The binder covered a patch of β-strands and adjoining loops on the minor tail protein, where polar and charged side chains lay beside a group of aliphatic ones. The binder was a nanobody, and all three of its CDR loops reached this surface. All structures and outcomes here were computed, and none reflects a measured affinity.

Target sequence: MAGAADAFKIAAVEAIGALGGLISLHSGDPGTTGANEISGGSYSRLTTTWGSGAIVSGGPNNGKARIVGSTLQFNVPGGTSISYYSVRASNGTFLYARPLTPGVTLNADGVVDVTPEHVYDLETS

Starting nanobody: QWQLVESGGGLVQAGGSLRLSCTASGRLSDINAVGWYRQTAGNEREWVAYILIDGVSRYADSVKGRFTISRDNAKNTVYLQMNSLKPEDTAVYYCAASRGLVLFRGNEKLYDSWGQGTPVTVSS

Computed backbone of the complex, before any changes:
Amino acid sequence: MAGAADAFKIAAVEAIGALGGLISLHSGDPGTTGANEISGGSYSRLTTTWGSGAIVSGGPNNGKARIVGSTLQFNVPGGTSISYYSVRASNGTFLYARPLTPGVTLNADGVVDVTPEHVYDLETS
Amino acid sequence: QWQLVESGGGLVQAGGSLRLSCTASGRLSDINAVGWYRQTAGNEREWVAYILIDGVSRYADSVKGRFTISRDNAKNTVYLQMNSLKPEDTAVYYCAASRGLVLFRGNEKLYDSWGQGTPVTVSS
């Protein structure tokens, strides 16, 4: 069966994780620059710790490699909508964003738990 | 489609303990979060607790210190250990699951699947 070995996929997804783990939250599409970051209250960016890569068994991601970051507890001000998070290098440089499906809207200040993840498979032609 | 089945409900005297189980028909390791809610007749569903894939858990103020949520991915089961039960804990308890990467307690829209409920009665 043509494709990528599990060890290769795991190494690839772990390399993506190694680029950074600083997470920011966004009320709209961050684009390629990190636009629409939320602000206010006690909100601050938080750093996740990526776990080891593993191959997903079953479901829509069966056979893909996945890393999961430690869950982050963000203080989010009331009146805020969250629809994306971004992953950044430790120095704050934007790397990429992921949509949150579903997102969340807060009516009052609260703590929002975010569990980052990255899923990788080799593209085939 | 995930299917969630609650069990372990029943009748218990005040001050007693009960352990609820929520078993998934699919792989629990694909589910970011499992939460417990409860509902009494004529009232809105009340959030009780949730546990995330990495073991982080949160509890409603009304149950903190008395209830413990835990997760066993190998058995596809989440447990709610309920200690020091009070008559006010009488309700139908529901588990719910989310594949979403974000949770905010009390927000039912963040959960994709719900169980059928298991009744708990705490007698005085």
């Amino acid at each position: 069966m043509a494709g990528a070995a599990d060890a290769f996929k795991i190494a690839a997804v772990e390399a993506i994780g190694a680029l950074g783990g600083l997470i920011s939250l966004h009320s709209g599409d961050p684009g390629t620059t990190g636009a629409n970051e939320i602000s206010g209250g006690s909100y601050s960016r938080l750093t996740t710790t990526w776990g080891s890569g593993a191959i997903v068994s079953g479901g829509p991601n069966n056979g893909k490699a996945r890393i999961v970051g430690s869950t982050l507890q963000f203080n989010v001000p009331g009146g805020t909508s969250i629809s994306y998070y971004s992953v950044r290098a430790s120095n704050g440089t934007f790397l990429y964003a992921r949509p949150l499906t579903p997102g969340v809207t807060l009516n009052a200040d609260g703590v929002v738990d975010v569990t980052p993840e990255h899923v990788y498979d080799l593209e085939t032609s | 489609q995930w299917q969630l089945v609650e069990s372990g409900g029943g009748l218990v005297q005040a001050g007693g303990s009960l352990r609820l189980s929520c078993t998934a028909s699919g792989r629990l390791s694909d589910i970011n979060a499992v939460g417990w809610y409860r509902q009494t007749a004529g009232n809105e569903r009340e959030w009780v607790a949730y546990i995330l894939i990495d073991g982080v858990s949160r509890y409603a103020d009304s149950v903190k210190g008395r209830f413990t949520i835990s997760r066993d991915n190998a058995k596809n089961t989440v447990y709610l250990q309920m200690n020091s039960l009070k008559p006010e804990d009488t309700a139908v308890y529901y588990c719910a699951a989310s594949r979403g990467l974000v949770l905010f307690r009390g927000n039912e829209k963040l959960y994709d699947s719900w169980g059928q409920g298991t009744p708990v009665t705490v007698s005085s």

Residues are numbered sequentially along each chain, not by an antibody scheme, and belong to the binder unless marked as the target's. Each trial was compared with the reference, the best design up to that point.

## Trial 1: position 27

R27→S was predicted to be neutral. The CDR1 arginine had rested against target S57, which serine only grazed, so that packing appeared dispensable. Nearby, N32 switched its hydrogen bond from target T115 to target R66.

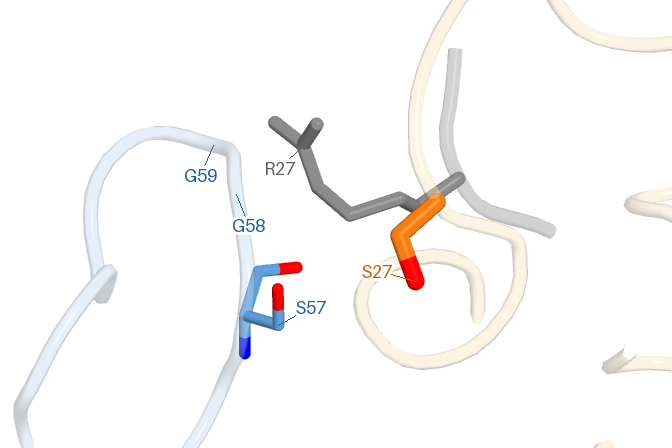
R27→S near target S57, G58 and G59, with the old side chain gray, the new one orange and target residues blue. These views use one predicted model apiece and draw its polar contacts as dashes; the text follows the consensus of the predictions, so the two can differ.

## Trial 2: positions 103 and 107

L103→P + N107→Q scored below the reference. In CDR3, L103 had formed a backbone-to-backbone hydrogen bond with target D113, while N107 only brushed target V104. The variant could not be placed reliably. Proline lacks an amide hydrogen and may have disrupted the backbone pairing, although its effect was not isolated.

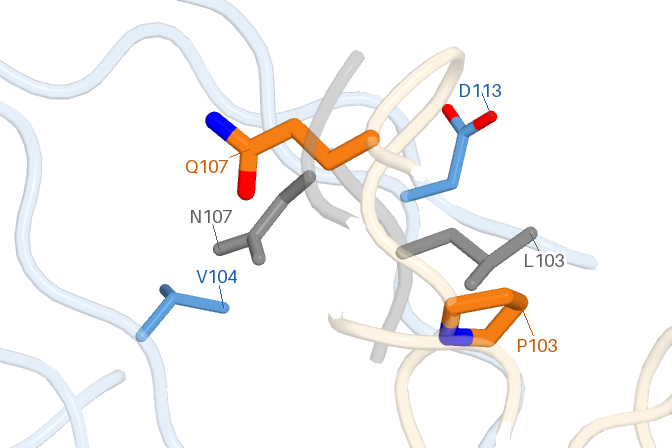
L103→P + N107→Q with target V104 and D113.

## Trial 3: position 101

L101→G scored level with the reference. Glycine gave up leucine's packing against target Y85 and E117 but kept the backbone hydrogen bond to target T115, suggesting that the main chain mattered more here.

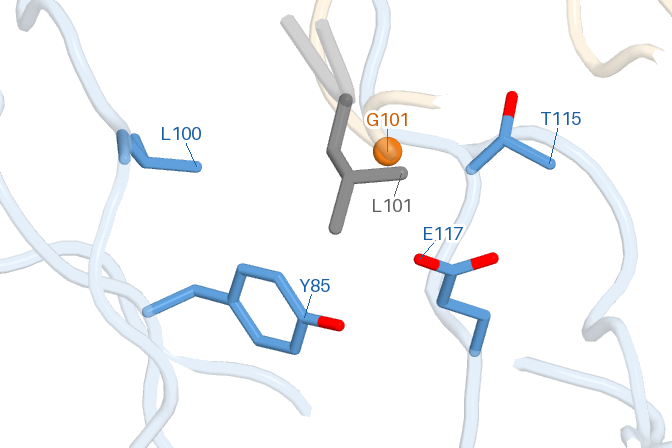
L101→G with target Y85, T115 and E117.

## Trial 4: position 58

R58→Y was strongly disfavored by the calculation. This CDR2 arginine had lain against target Q73 and formed a salt bridge with target D113. Tyrosine cannot balance that carboxylate's charge, which may explain why no dependable binding mode emerged.

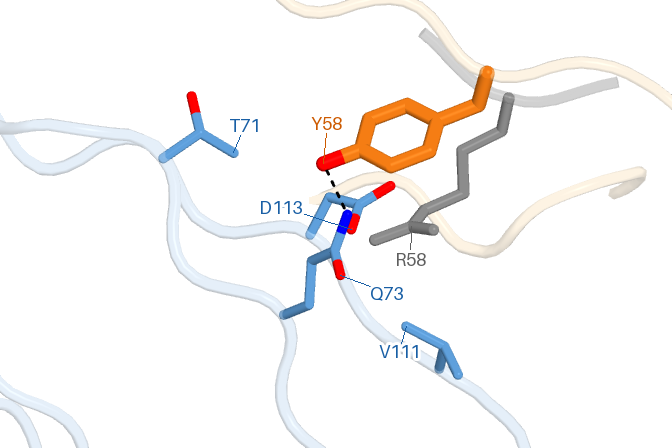
R58→Y with target Q73 and D113.

## Trial 5: positions 30 and 99

D30→T + R99→S made little difference to the prediction. Both original residues had only skimmed the target between V56 and P60. Threonine remained marginal and serine made no lasting contact, so neither charge seemed necessary.

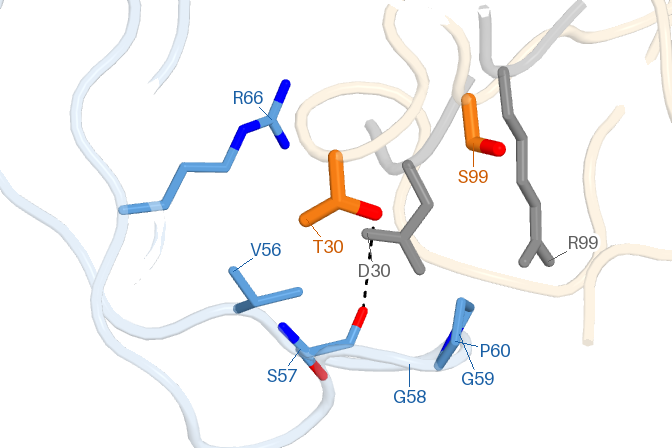
D30→T + R99→S with target V56 through P60 and R66.

## Trial 6: position 50

Y50→G was predicted to be deleterious. The tyrosine had hydrogen-bonded to target D113, and with glycine the complex was poorly defined. Loss of that bond was a plausible cause, as was a more flexible strand.

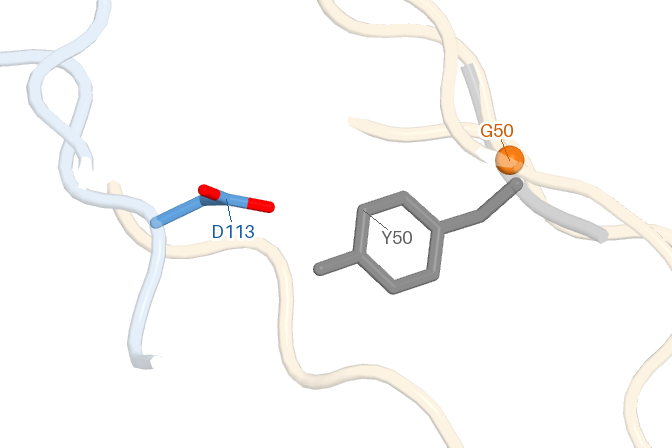
Y50→G beside target D113.

## Trial 7: positions 50 and 58

Y50→K + R58→T scored far below the reference. The pair replaced both side chains that had made polar bonds to target D113, leaving no reliable placement. A positive charge at position 50 apparently could not stand in for the original arrangement.

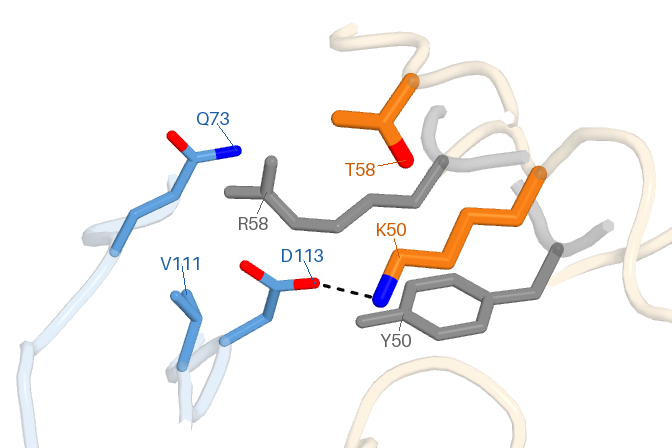
Y50→K + R58→T with target Q73, V111 and D113.

## Trial 8: positions 32 and 52

N32→Y + L52→T was neither favored nor disfavored. Position 32 exchanged its hydrogen bond to target T115 for bonds to target R66 and E117. Threonine lost leucine's packing against target T71 and D113, and D54 lost a bond to target T71. Gains and losses may have cancelled.

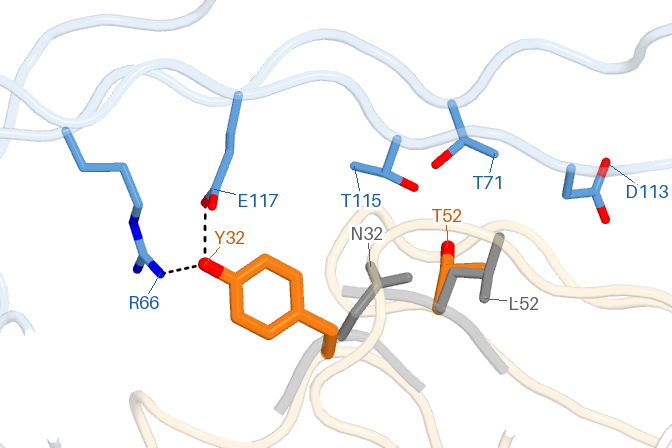
N32→Y + L52→T with target R66, T71, D113, T115 and E117.

## Trial 9: positions 53 and 54

I53→W + D54→N was predicted to be highly deleterious. I53 had lightly touched target R66, V68 and T115, while D54 had hydrogen-bonded to the backbone and side chain of target T71. The variant's placement was uncertain. Tryptophan's bulk, the loss of a charged hydrogen-bond acceptor, or both could have been responsible.

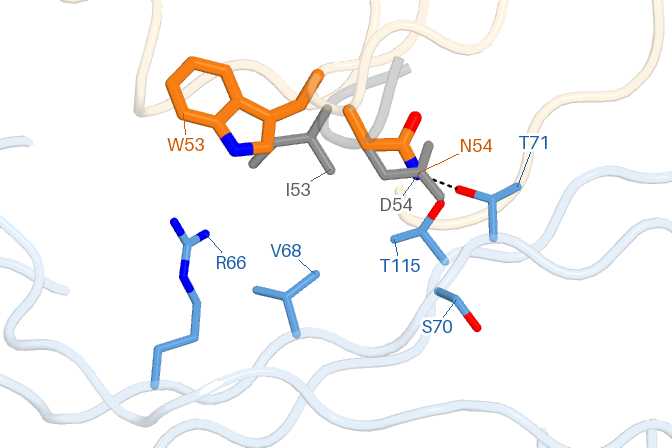
I53→W + D54→N with target R66, V68, T71 and T115.

## Trial 10: position 102

V102→I scored above the reference and was carried forward. Valine had contacted target L100 and V104. Isoleucine kept both and also reached target I82, V112 and V114, so its extra carbon probably filled this hydrophobic patch more completely.

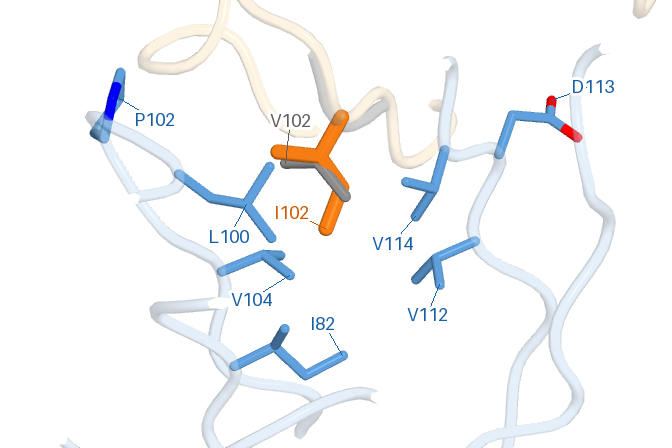
V102→I among target I82, L100, V104, V112 and V114.

## Trial 11: position 100

G100→A was favored by the calculation and joined I102 in the reference. Neither glycine nor alanine steadily touched the target, and F104 lost its packing against target V104, so the contacts did not explain the gain. Alanine may have made CDR3 less flexible.

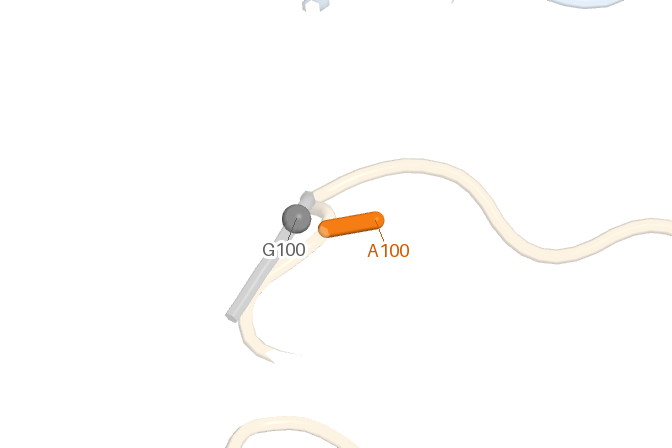
G100→A, with no target residue close enough to be drawn.

## Trial 12: position 101

L101→Y scored far below the reference. Tyrosine kept the backbone bond to target T115 and added a hydrogen bond to target E117, but N32 lost its contacts with target T115, and F104 its packing against target V111. Since glycine had been tolerated, the large ring may have displaced neighboring parts of the interface.

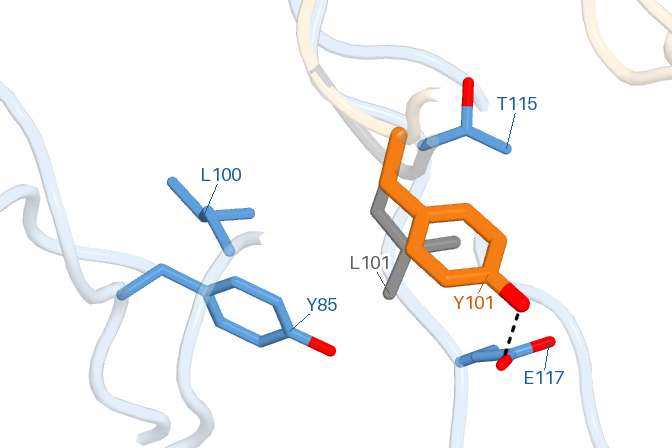
L101→Y with target Y85, T115 and E117.

## Trial 13: positions 32 and 102

N32→K + I102→R was heavily disfavored. Lysine replaced a hydrogen-bond partner of target T115, arginine replaced the isoleucine in the target's aliphatic patch, and no trustworthy complex resulted. Burying a charge there would likely be costly, although lysine may also have contributed.

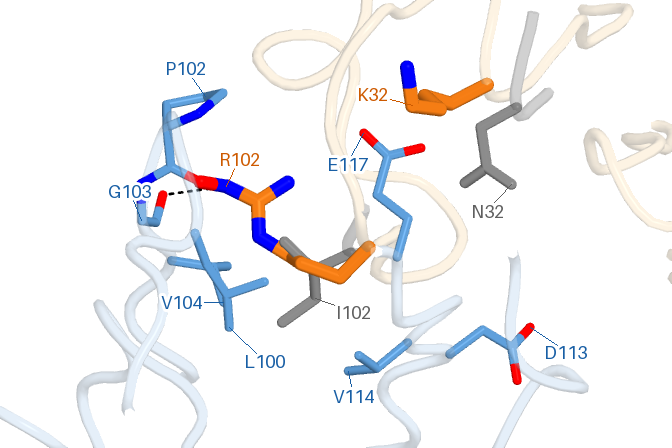
N32→K + I102→R with target L100, V104, V114 and E117.

## Trial 14: position 110

L110→T left the prediction essentially unchanged. Leucine had covered target P102 and V104, whereas threonine scarcely reached the proline. New contacts of R27 with target S57 and of F104 with target V104 may have compensated.

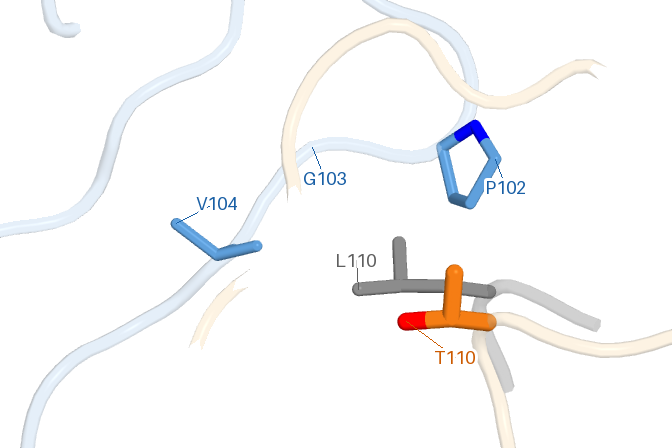
L110→T beside target P102, G103 and V104.

## Trial 15: positions 29 and 101

S29→R + L101→V was predicted to be neutral. The two positions kept their backbone hydrogen bonds, to target R66 and T115 respectively. Valine added packing against target Y85 and L100 without net benefit, consistent with a mainly backbone role for position 101.

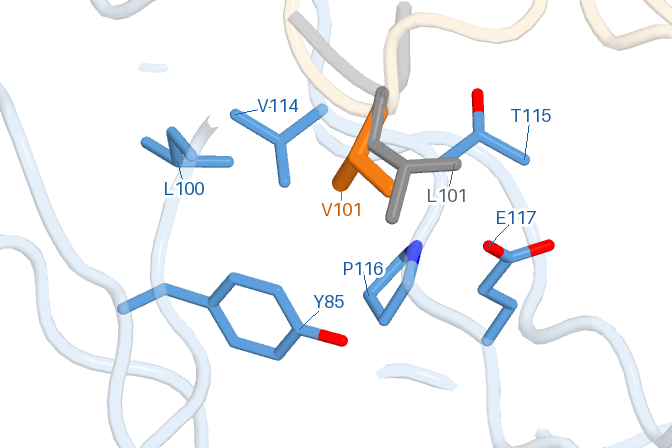
L101→V with target Y85, L100, T115 and E117.

## Trial 16: positions 57 and 104

S57→T + F104→Q scored above the reference, and both substitutions were retained. Position 57 made no stable target contact before or after. Phenylalanine had packed against target L106, V111 and V112, which glutamine only skimmed. Meanwhile, R105 gained a hydrogen bond to target Q73, and V56 settled against target T71. A small rearrangement may have outweighed the lost aromatic packing, but neither substitution could be credited alone.

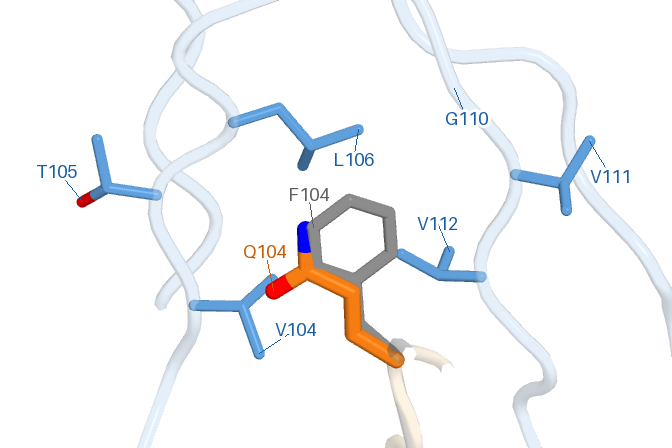
F104→Q with target V104, T105, L106, V111 and V112.

## Trial 17: positions 52 and 54

L52→Y + D54→I was predicted to be severely deleterious. Y52 kept leucine's packing and hydrogen-bonded to target D113, but Y50 lost its hold on that residue. I54 lay against target V68 and S70 in place of aspartate's hydrogen bonds to target T71. The new contacts apparently could not replace the original polar network.

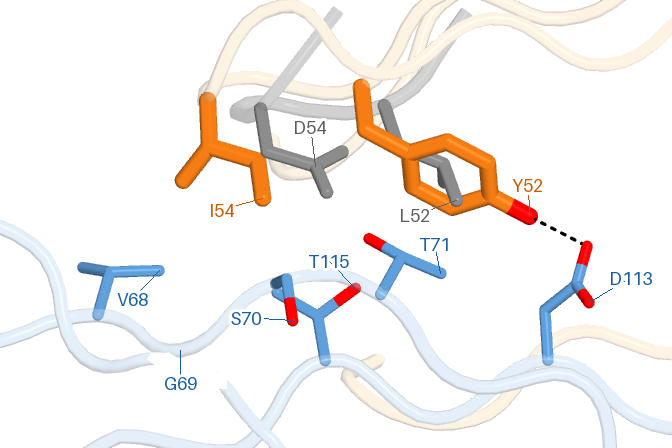
L52→Y + D54→I with target V68, S70, T71 and D113.

## Trial 18: position 109

K109→Y scored on a par with the reference and was not kept. Lysine had only grazed target P102 and tyrosine made no persistent contact, as expected at the edge of the interface.

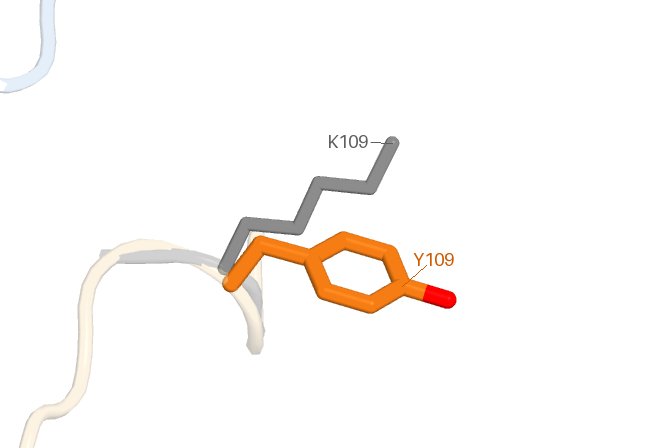
K109→Y, with no target residue near enough to be shown.

## Final design and target preferences

The best design came from trial 16. It carried S57→T + G100→A + V102→I + F104→Q and scored far above the start, with a confidently predicted interface.

Final nanobody: QWQLVESGGGLVQAGGSLRLSCTASGRLSDINAVGWYRQTAGNEREWVAYILIDGVTRYADSVKGRFTISRDNAKNTVYLQMNSLKPEDTAVYYCAASRALILQRGNEKLYDSWGQGTPVTVSS

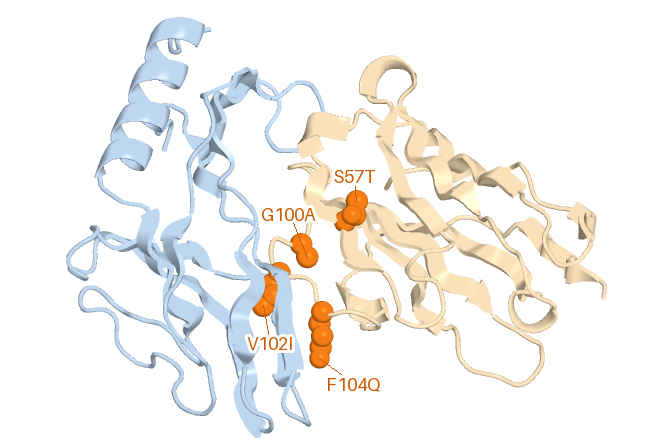
The final complex, with the target pale blue, the binder pale orange and side chains that differ from the start as orange spheres.

The predictions favored a binder with polar anchors in CDR2: tyrosine at 50 and arginine at 58 for target D113, and aspartate at 54 for target T71. Every variant that replaced one of these scored lower, although D54 was never changed alone. In CDR3, they favored backbone pairing of positions 101 and 103 with target T115 and D113, with isoleucine at 102 filling the aliphatic patch. Alanine at 100 was also preferred, as was the combination of threonine at 57 and glutamine at 104.

Positions 27, 29, 30, 99, 109 and 110 tolerated the substitutions tried. Position 101 accepted glycine or an aliphatic side chain, but the calculation argued against tyrosine there. On the weaker evidence of paired substitutions, it also argued against a charge at 102, proline at 103 and tryptophan at 53.